The target is cytidylate kinase from the archaeon Staphylothermus marinus, an enzyme that phosphorylates CMP. The site on it is formed mostly by helices and their adjoining loops, and the binder is a nanobody (VHH) of 122 residues. All structures and binding outcomes here are computed predictions, and none comes from an experiment.

Target sequence: MVVIVISGPPGGGKTTQARRVAEYFSLRYYSAGMIFREIARSRGLSLEELSIIAANDPSIDIEIDKRTYEEALKGNVVLDGHLTAWIVSNIADIKIYVTAPLHIRIKRIAERDNIDLNKAMHETIIREYVQKKRFMEYYGIDIDDLSIFDLVINTEKLSVEKTFNIIREFIEKFLKE

Starting design: EVQLVESGGGLVQPGGSLRLSCAASGFISSFREIAWYRQAPGKGRELVAGILLRIIPYYADSVKGRFTISRDNAKNTLYLQMNSLRPEDTAVYYCAAARDPFNRRRGEYDYWGQGTLVTVSS

The predicted pose of the binder on its target:
């Protein structure tokens, strides 16, 4: 009944690693994005419509966190979400943070989304500020405090493969105790 | 020192309802997680429902849709509304609380109540 959570800011590389970890260890994969899409579908809303509602209604974020926690309770899962590790910290066996410097993450986001670098910068900074404010306001959590994580990896100078090998070895040694 | 005292247990027929209360001697709002657990005879203690980070209600699959957790900070009380009760819900129900949910293991809470017995029988 293992619960692994891989968190980190957009553009840090967490989703790639979470999917690979789930595949390698034969675990279920579940993400905050999947939950968001499920909520939109259940309410008959587009993702854009739900995003607008969520910006002004804390109940959407709370529902995502509730479903995430309930999914973690089932066990045998890798959870993927920027802030998920804080939500599931009391039941997660392994908490990993995958990040990169802000300027690297902005570049990766701009390339991924095929948008102007200055636009990606503006949107990313605002999004992360709003998330930090909400987490403090809703839960009293300072998301800059990474002390809950068992491993923190900066992916700036690491390939996807090297990052995965480090994470895999860490998980294997952690599970051996 | 904090004390948690459960009440509202009793004997009820299948399909019936009960409301459990957990009164705290300190401020319930000071706990970032508070939860209900239950233990049937000969079995381990299992999670029923909780409120994480003062806001996020969560439920075990076995009680989802039938049980509702809530709290009243003014009365310093946690509640569990149990509807559509079944014989398998028979257990001693415990209230548990933690000030800080981070870096603690599953089922580890700072404070536990003494329990209240719920019996569901025809």
């Amino acid at each position: 009944m293992v619960v692994i959570v891989i968190s980190g800011p957009p553009g840090g590389g967490k989703t790639t690693q979470a999917r690979r970890v789930a595949e390698y260890f034969s675990l279920r994969y579940y993400s905050a994005g999947m939950i968001f899409r499920e909520i939109a579908r259940s309410r008959g809303l587009s993702l854009e419509e739900l995003s607008i509602i969520a910006a002004n209604d804390p109940s959407i974020d709370i529902e995502i966190d509730k479903r995430t926690y309930e999914e973690a309770l089932k066990g045998n899962v890798v959870l993927d979400g920027h802030l998920t590790a804080w939500i599931v910290s009391n039941i997660a066996d392994i908490k990993i943070y995958v990040t990169a410097p802000l300027h690297i993450r902005i570049k990766r986001i701009a390339e991924r989304d095929n948008i102007d670098l200055n636009k990606a910068m503006h949107e990313t900074i605002i999004r992360e500020y709003v998330q930090k404010k909400r987490f403090m306001e809703y839960y009293g959590i300072d998301i800059d405090d990474l002390s809950i994580f068992d491993l923190v990896i900066n992916t700036e100078k690491l390939s996807v493969e090297k990052t995965f090998n480090i994470i895999r070895e860490f998980i294997e040694k952690f599970l051996k105790e | 020192e904090v004390q948690l005292v459960e009440s509202g247990g009793g004997l009820v027929q299948p399909g019936g309802s009960l409301r459990l209360s957990c009164a705290a001697s300190g401020f319930i709002s000071s706990f970032r997680e508070i939860a209900w657990y239950r233990q049937a005879p000969g079995k381990g203690r299992e999670l029923v429902a909780g409120i994480l980070l003062r806001i996020i209600p969560y439920y075990a699959d076995s009680v989802k849709g039938r049980f509702t957790i809530s709290r009243d900070n003014a009365k310093n009380t946690l509640y569990l509304q149990m509807n559509s009760l079944r014989p398998e819900d028979t257990a001693v129900y415990y209230c548990a609380a933690a000030r800080d949910p981070f870096n603690r293991r599953r089922g580890e809470y700072d404070y536990w109540g003494q329990g209240t017995l719920v019996t569901v029988s025809s």

Residues are numbered sequentially along each chain, not by an antibody scheme. In the starting model, the binder's CDR2 lays L52, L53, I55, I56 and Y58 against a surface that includes target Y69, I87, Y139 and I141. From CDR3, F102 rests against target W86, S89, I141 and I148. From CDR1, R32 hydrogen-bonds to the backbone of target Y139 and G140, and E33 to target N90. Each variant is made from the best design so far, called the reference, and is compared with it.

Is predicted binding to the target preserved in the I28T variant?

Result: No, it is reduced, and the starting design remains the reference. Binder I28, in CDR1, has no consistent contact with the target, and with the smaller, polar threonine the binder cannot be placed reliably. Isoleucine may help support the shape of the loop, but the contacts do not explain the loss.

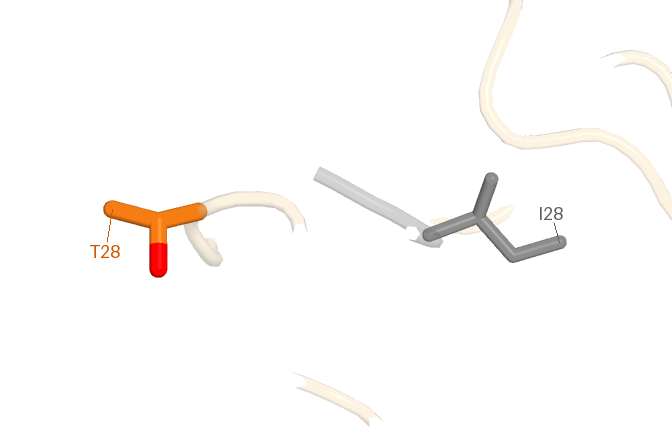
Close-up of I28T with the old binder laid onto the new pose, the old side chain in gray and the new one in orange; target residues, blue in these close-ups, are too distant to be drawn here. Throughout, dashed lines are the polar contacts of just the one model drawn; the text follows the consensus of the predictions, so the two can differ.

Does P101N improve modelled binding to the target?

Result: Yes, slightly, and this variant becomes the reference. At this CDR3 position, proline and asparagine both only graze target S89 and N90, and nearby binder N103 loses its packing against target I148. Asparagine frees the backbone and offers hydrogen-bonding groups, which could suit this polar loop of the target, but no new contact accounts for the small gain.

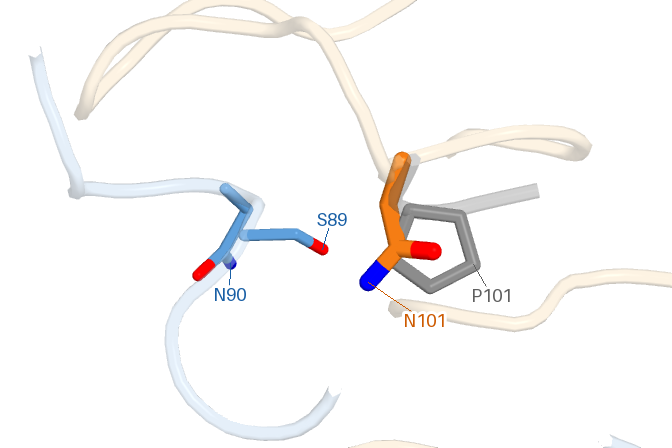
Close-up of P101N with target S89 and N90.

True or false: R32F would be expected to cost the binder some of its binding?

Result: True, predicted binding falls, and R32 stays. This CDR1 arginine donates hydrogen bonds to the backbone of target Y139 and G140, whereas phenylalanine only brushes Y139. The ring has no donor to offer backbone carbonyls, which probably explains the loss. Contacts gained elsewhere, from binder K64 to target E70 and from binder N101 to target S89 and N90, do not compensate.

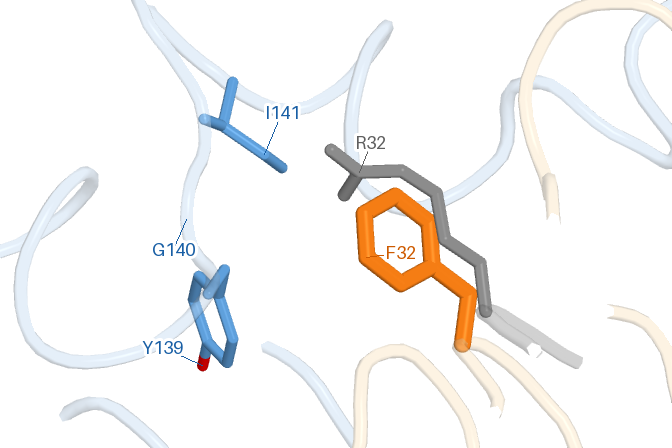
Close-up of R32F with target Y139, G140 and I141.

Suppose I56Y were present. Would the nanobody be predicted to become a poorer binder?

Result: Yes, a far poorer one in the model, so I56 is kept. This CDR2 isoleucine sits against target D65, K66 and Y139, and with tyrosine no dependable binding arrangement emerges. The likely reason is that a compact, branched side chain fits between these helical residues while a long aromatic one does not.

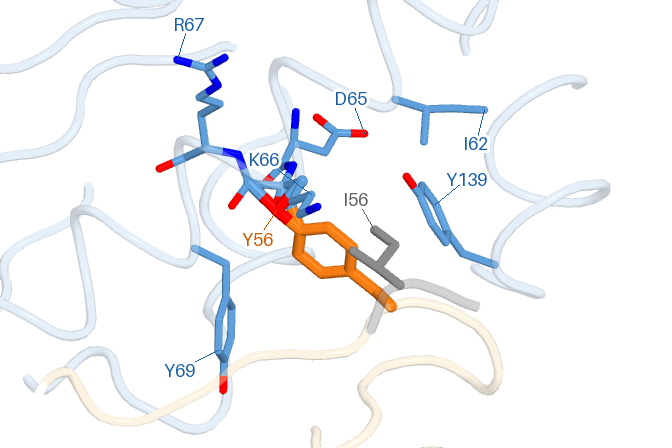
Close-up of I56Y with target I62, D65, K66, R67, Y69 and Y139.

Is the R104L variant a gain or a loss for computed binding?

Result: Seemingly neither, and the reference is unchanged. Both arginine and leucine at this CDR3 position make only glancing contact with target S89 and N90, so the charge appears to matter little. Binder Y58 and K64 gain packing against target E70, and the backbone of binder N101 gains a hydrogen bond to target S89, without a clear benefit.

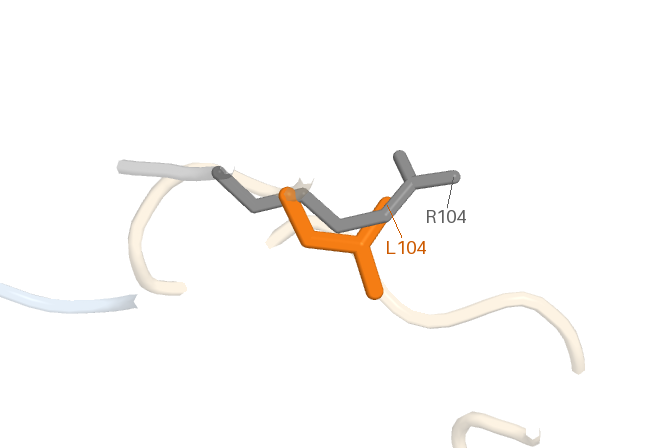
Close-up of R104L, with no target residue near enough to be drawn.

Which label fits the predicted binding of F102W/N103F: gain, loss or neutral?

Result: Neutral, and neither CDR3 mutation is carried forward. Tryptophan at 102 keeps the packing that phenylalanine makes against target I141 and I148, while packing against target S89 gives way to a hydrogen bond from the binder's backbone. Position 103 goes from marginal contact to resting against target S147 and I148, and binder R105 gains hydrogen bonds to the backbone of target I91 and A92. The region seems to accept larger aromatic groups without rewarding them, although opposing effects of the two mutations could be cancelling.

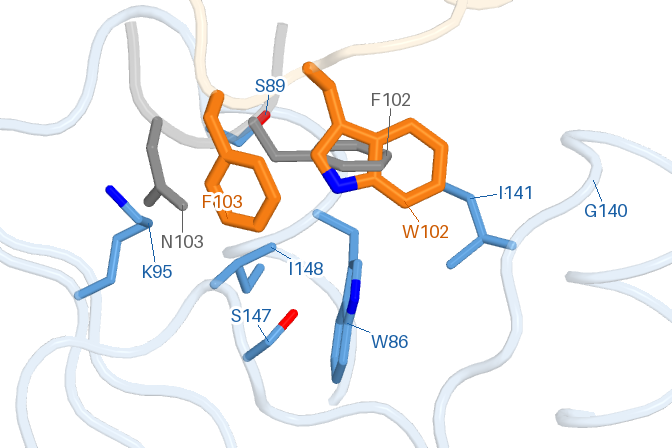
Close-up of F102W/N103F with target W86, S89, K95, G140, I141, S147 and I148.

Does the E33D/L53N variant preserve binding in the model?

Result: No, predicted binding is reduced, and both mutations are dropped. In CDR1, aspartate at 33 forms a hydrogen bond to target N90, which the glutamate hardly reaches in the reference. In CDR2, L53 lies against target I87, Y139 and I141, but asparagine retains only Y139, and binder I55 loses contact with target Y138. Binder N101 gains a backbone hydrogen bond to target S89, and binder R106 a salt bridge with target D93. Lost hydrophobic packing plausibly outweighs these polar gains, though neither mutation is tested alone.

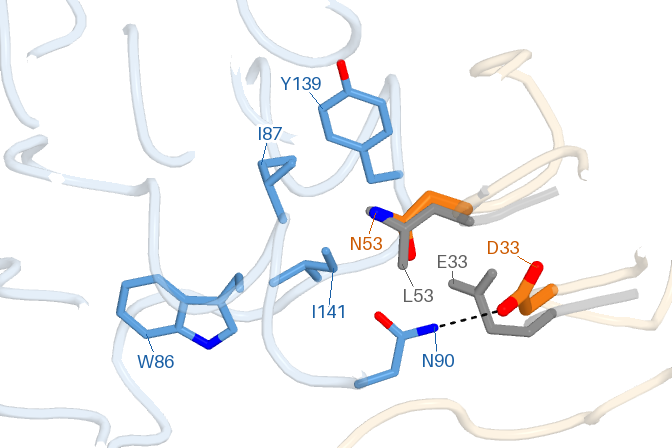
Close-up of E33D/L53N with target W86, I87, N90, Y139 and I141.

Is L52F expected to improve binding to the target?

Result: No, it makes predicted binding worse, and L52 stays. The CDR2 leucine nestles against target Y69 and I87, while the phenylalanine variant yields no trustworthy pose. Both side chains are hydrophobic, so the trouble is more likely the size and rigid shape of the ring.

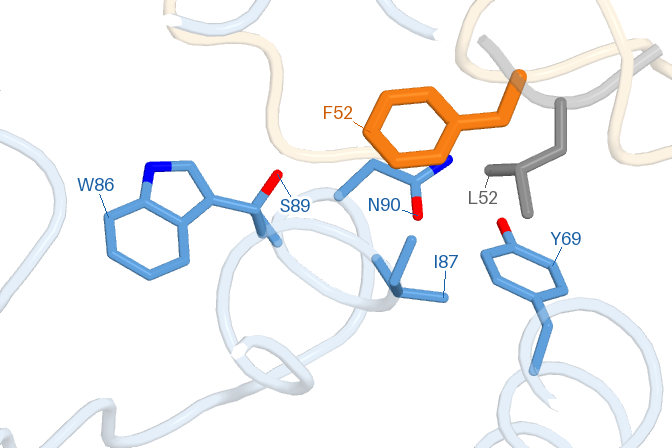
Close-up of L52F with target Y69, W86, I87, S89 and N90.

True or false: F102S would cost the binder some of its predicted binding?

Result: True, and the reference keeps F102. Its ring reaches from CDR3 to target S89, I141 and I148, and with serine the binder's placement becomes uncertain. Serine is probably too small and polar to cover the two isoleucines. Together with the tolerance of tryptophan in F102W/N103F, this suggests that the position needs a large hydrophobic side chain.

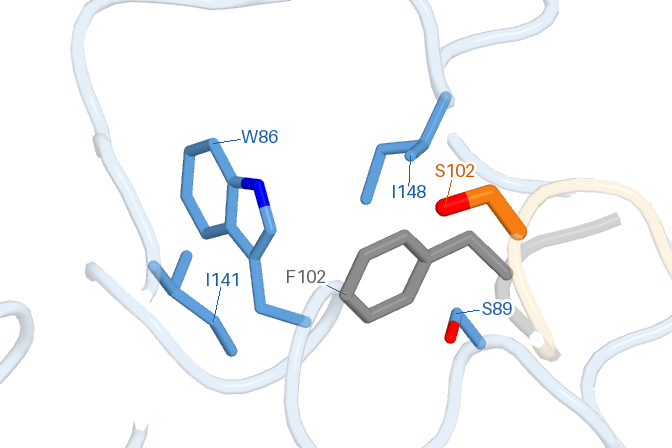
Close-up of F102S with target W86, S89, I141 and I148.

Suppose L53F/P57D were present. Would the model make this a poorer binder?

Result: No, it predicts a better one, and both CDR2 mutations join P101N in the reference. Phenylalanine at 53 meets the same target residues as leucine, I87, Y139 and I141, and may cover that hydrophobic patch more fully. This reading also fits the loss seen with E33D/L53N. At 57, proline skims target K66, and aspartate skims K66 and E70. Position 53 has the closer contacts, but the credit cannot be divided between the two mutations.

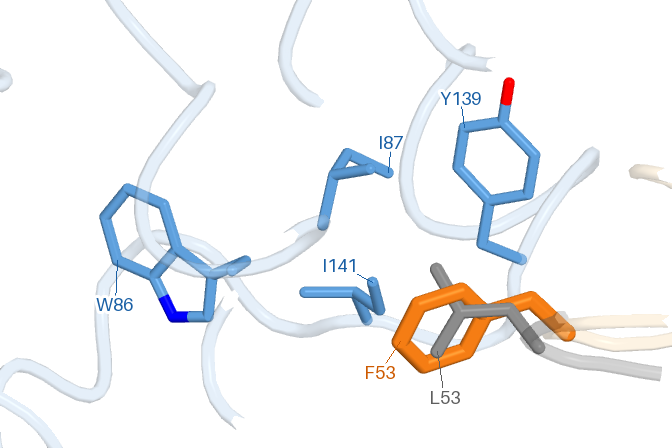
Close-up of L53F with target W86, I87, Y139 and I141.

Would you call N101P a gain or a loss for predicted binding?

Result: Seemingly a wash, so N101 remains. In the current reference, this CDR3 asparagine leans on target N90 and hydrogen-bonds through its backbone to target S89. Restoring proline leaves only faint contact with both, and binder R106 loses its backbone hydrogen bond with target N90, while binder I56 gains packing against target I87. The earlier advantage of asparagine thus looks marginal, or dependent on the surrounding sequence.

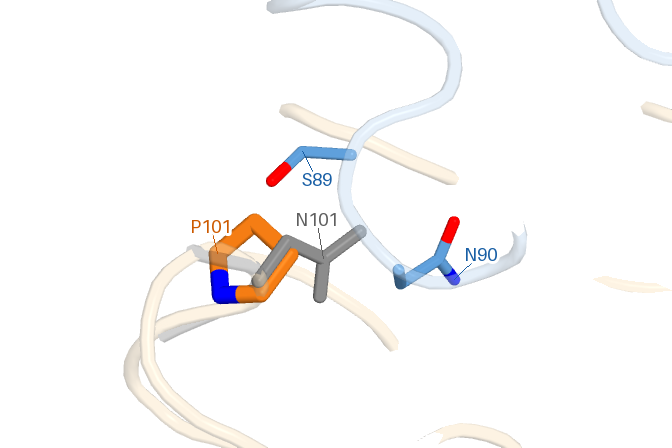
Close-up of N101P with target S89 and N90.

Should E33L be labelled a gain, a loss or neutral for modelled binding?

Result: A gain, and this variant becomes the reference. The CDR1 glutamate only grazes target Y69 and N90, whereas leucine packs against N90. Binder L52 also regains contact with target I87, and binder N101 forms hydrogen bonds to the backbone of target W86 and I87. A carboxylate is costly to shield from water without a good partner, so a nonpolar side chain may let the neighbouring loops settle closer. The earlier variant containing E33D keeps the charge and fares worse, which is compatible with this idea but does not prove it.

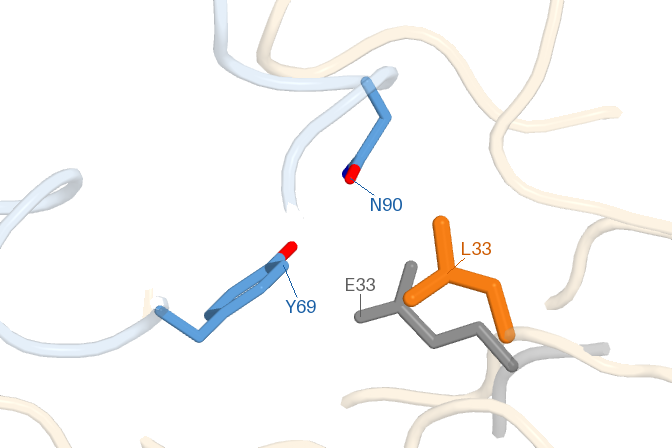
Close-up of E33L with target Y69 and N90.

Is computed binding preserved in the N103S variant?

Result: Yes, essentially preserved, but with no clear gain the reference keeps N103. Asparagine and serine at this CDR3 position each touch target S89 only lightly. Binder I55 loses its packing against target Y138 at no evident cost. As with F102W/N103F, the side chain at 103 seems to matter little.

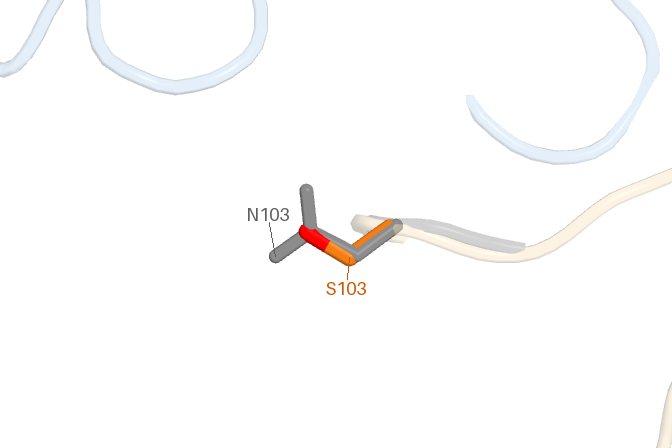
Close-up of N103S, with no target residue near enough to be drawn.

Does Y58F/R106N improve predicted binding to the target?

Result: No, it makes it worse, and neither mutation is kept. In CDR2, Y58 lies against target Y69, E70 and L73, and phenylalanine, lacking the hydroxyl, loses L73. In CDR3, R106 makes a backbone-to-backbone hydrogen bond with target N90, bonds to the backbone of target I91 and packs against that residue, while the shorter asparagine scarcely reaches either. Binder L33 and R104 also lose their packing against target N90, and binder N101 loses its bond to target I87. New contacts from binder I56 to target D65 and from binder N103 to target S89 and K95 do not make up the difference. A looser fit around N90 is a plausible cause, but either mutation could be responsible.

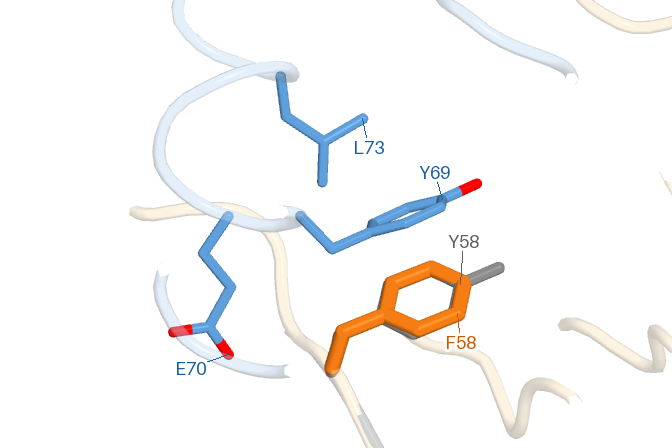
Close-up of Y58F with target Y69, E70 and L73.

The best design overall is E33L/L53F/P57D/P101N. It is predicted to bind far better than the starting design, with moderate confidence in the modelled interface.

Final design: EVQLVESGGGLVQPGGSLRLSCAASGFISSFRLIAWYRQAPGKGRELVAGILFRIIDYYADSVKGRFTISRDNAKNTLYLQMNSLRPEDTAVYYCAAARDNFNRRRGEYDYWGQGTLVTVSS

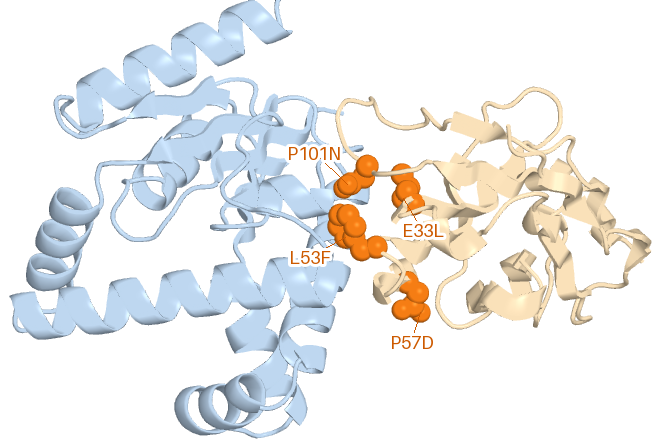
The whole final complex, with the target in pale blue, the binder in pale orange and the side chains changed by E33L/L53F/P57D/P101N as orange spheres.

Against this target, the predictions favor a hydrophobic binding face with side chains sized to their places. CDR2 supplies much of it: L52 against target Y69 and I87, I55 against target I62, Y138 and Y139, and I56 against target K66 and Y139. Aliphatic side chains are preferred at 52 and 56, whereas phenylalanine at 53, favored together with D57, covers target I87, Y139 and I141. In CDR3, position 102 calls for a large hydrophobic ring against target I141 and I148, and in CDR1 leucine is preferred to glutamate at 33, beside target N90.

Around that face, the models favor hydrogen bonds to the target's backbone: from binder R32 to G140, from binder R106 to N90 and I91, and, with weaker evidence of benefit, from binder N101 to the stretch between W86 and N90. Binder Y58 and the framework residues L47 and K64 meet the target helix bearing E70 and L73. Binder positions 103 and 104 tolerate the changes tried. The predictions argue against aromatic replacements at 32, 52 and 56, a small polar residue at 102, threonine at 28, and the pairs E33D/L53N and Y58F/R106N.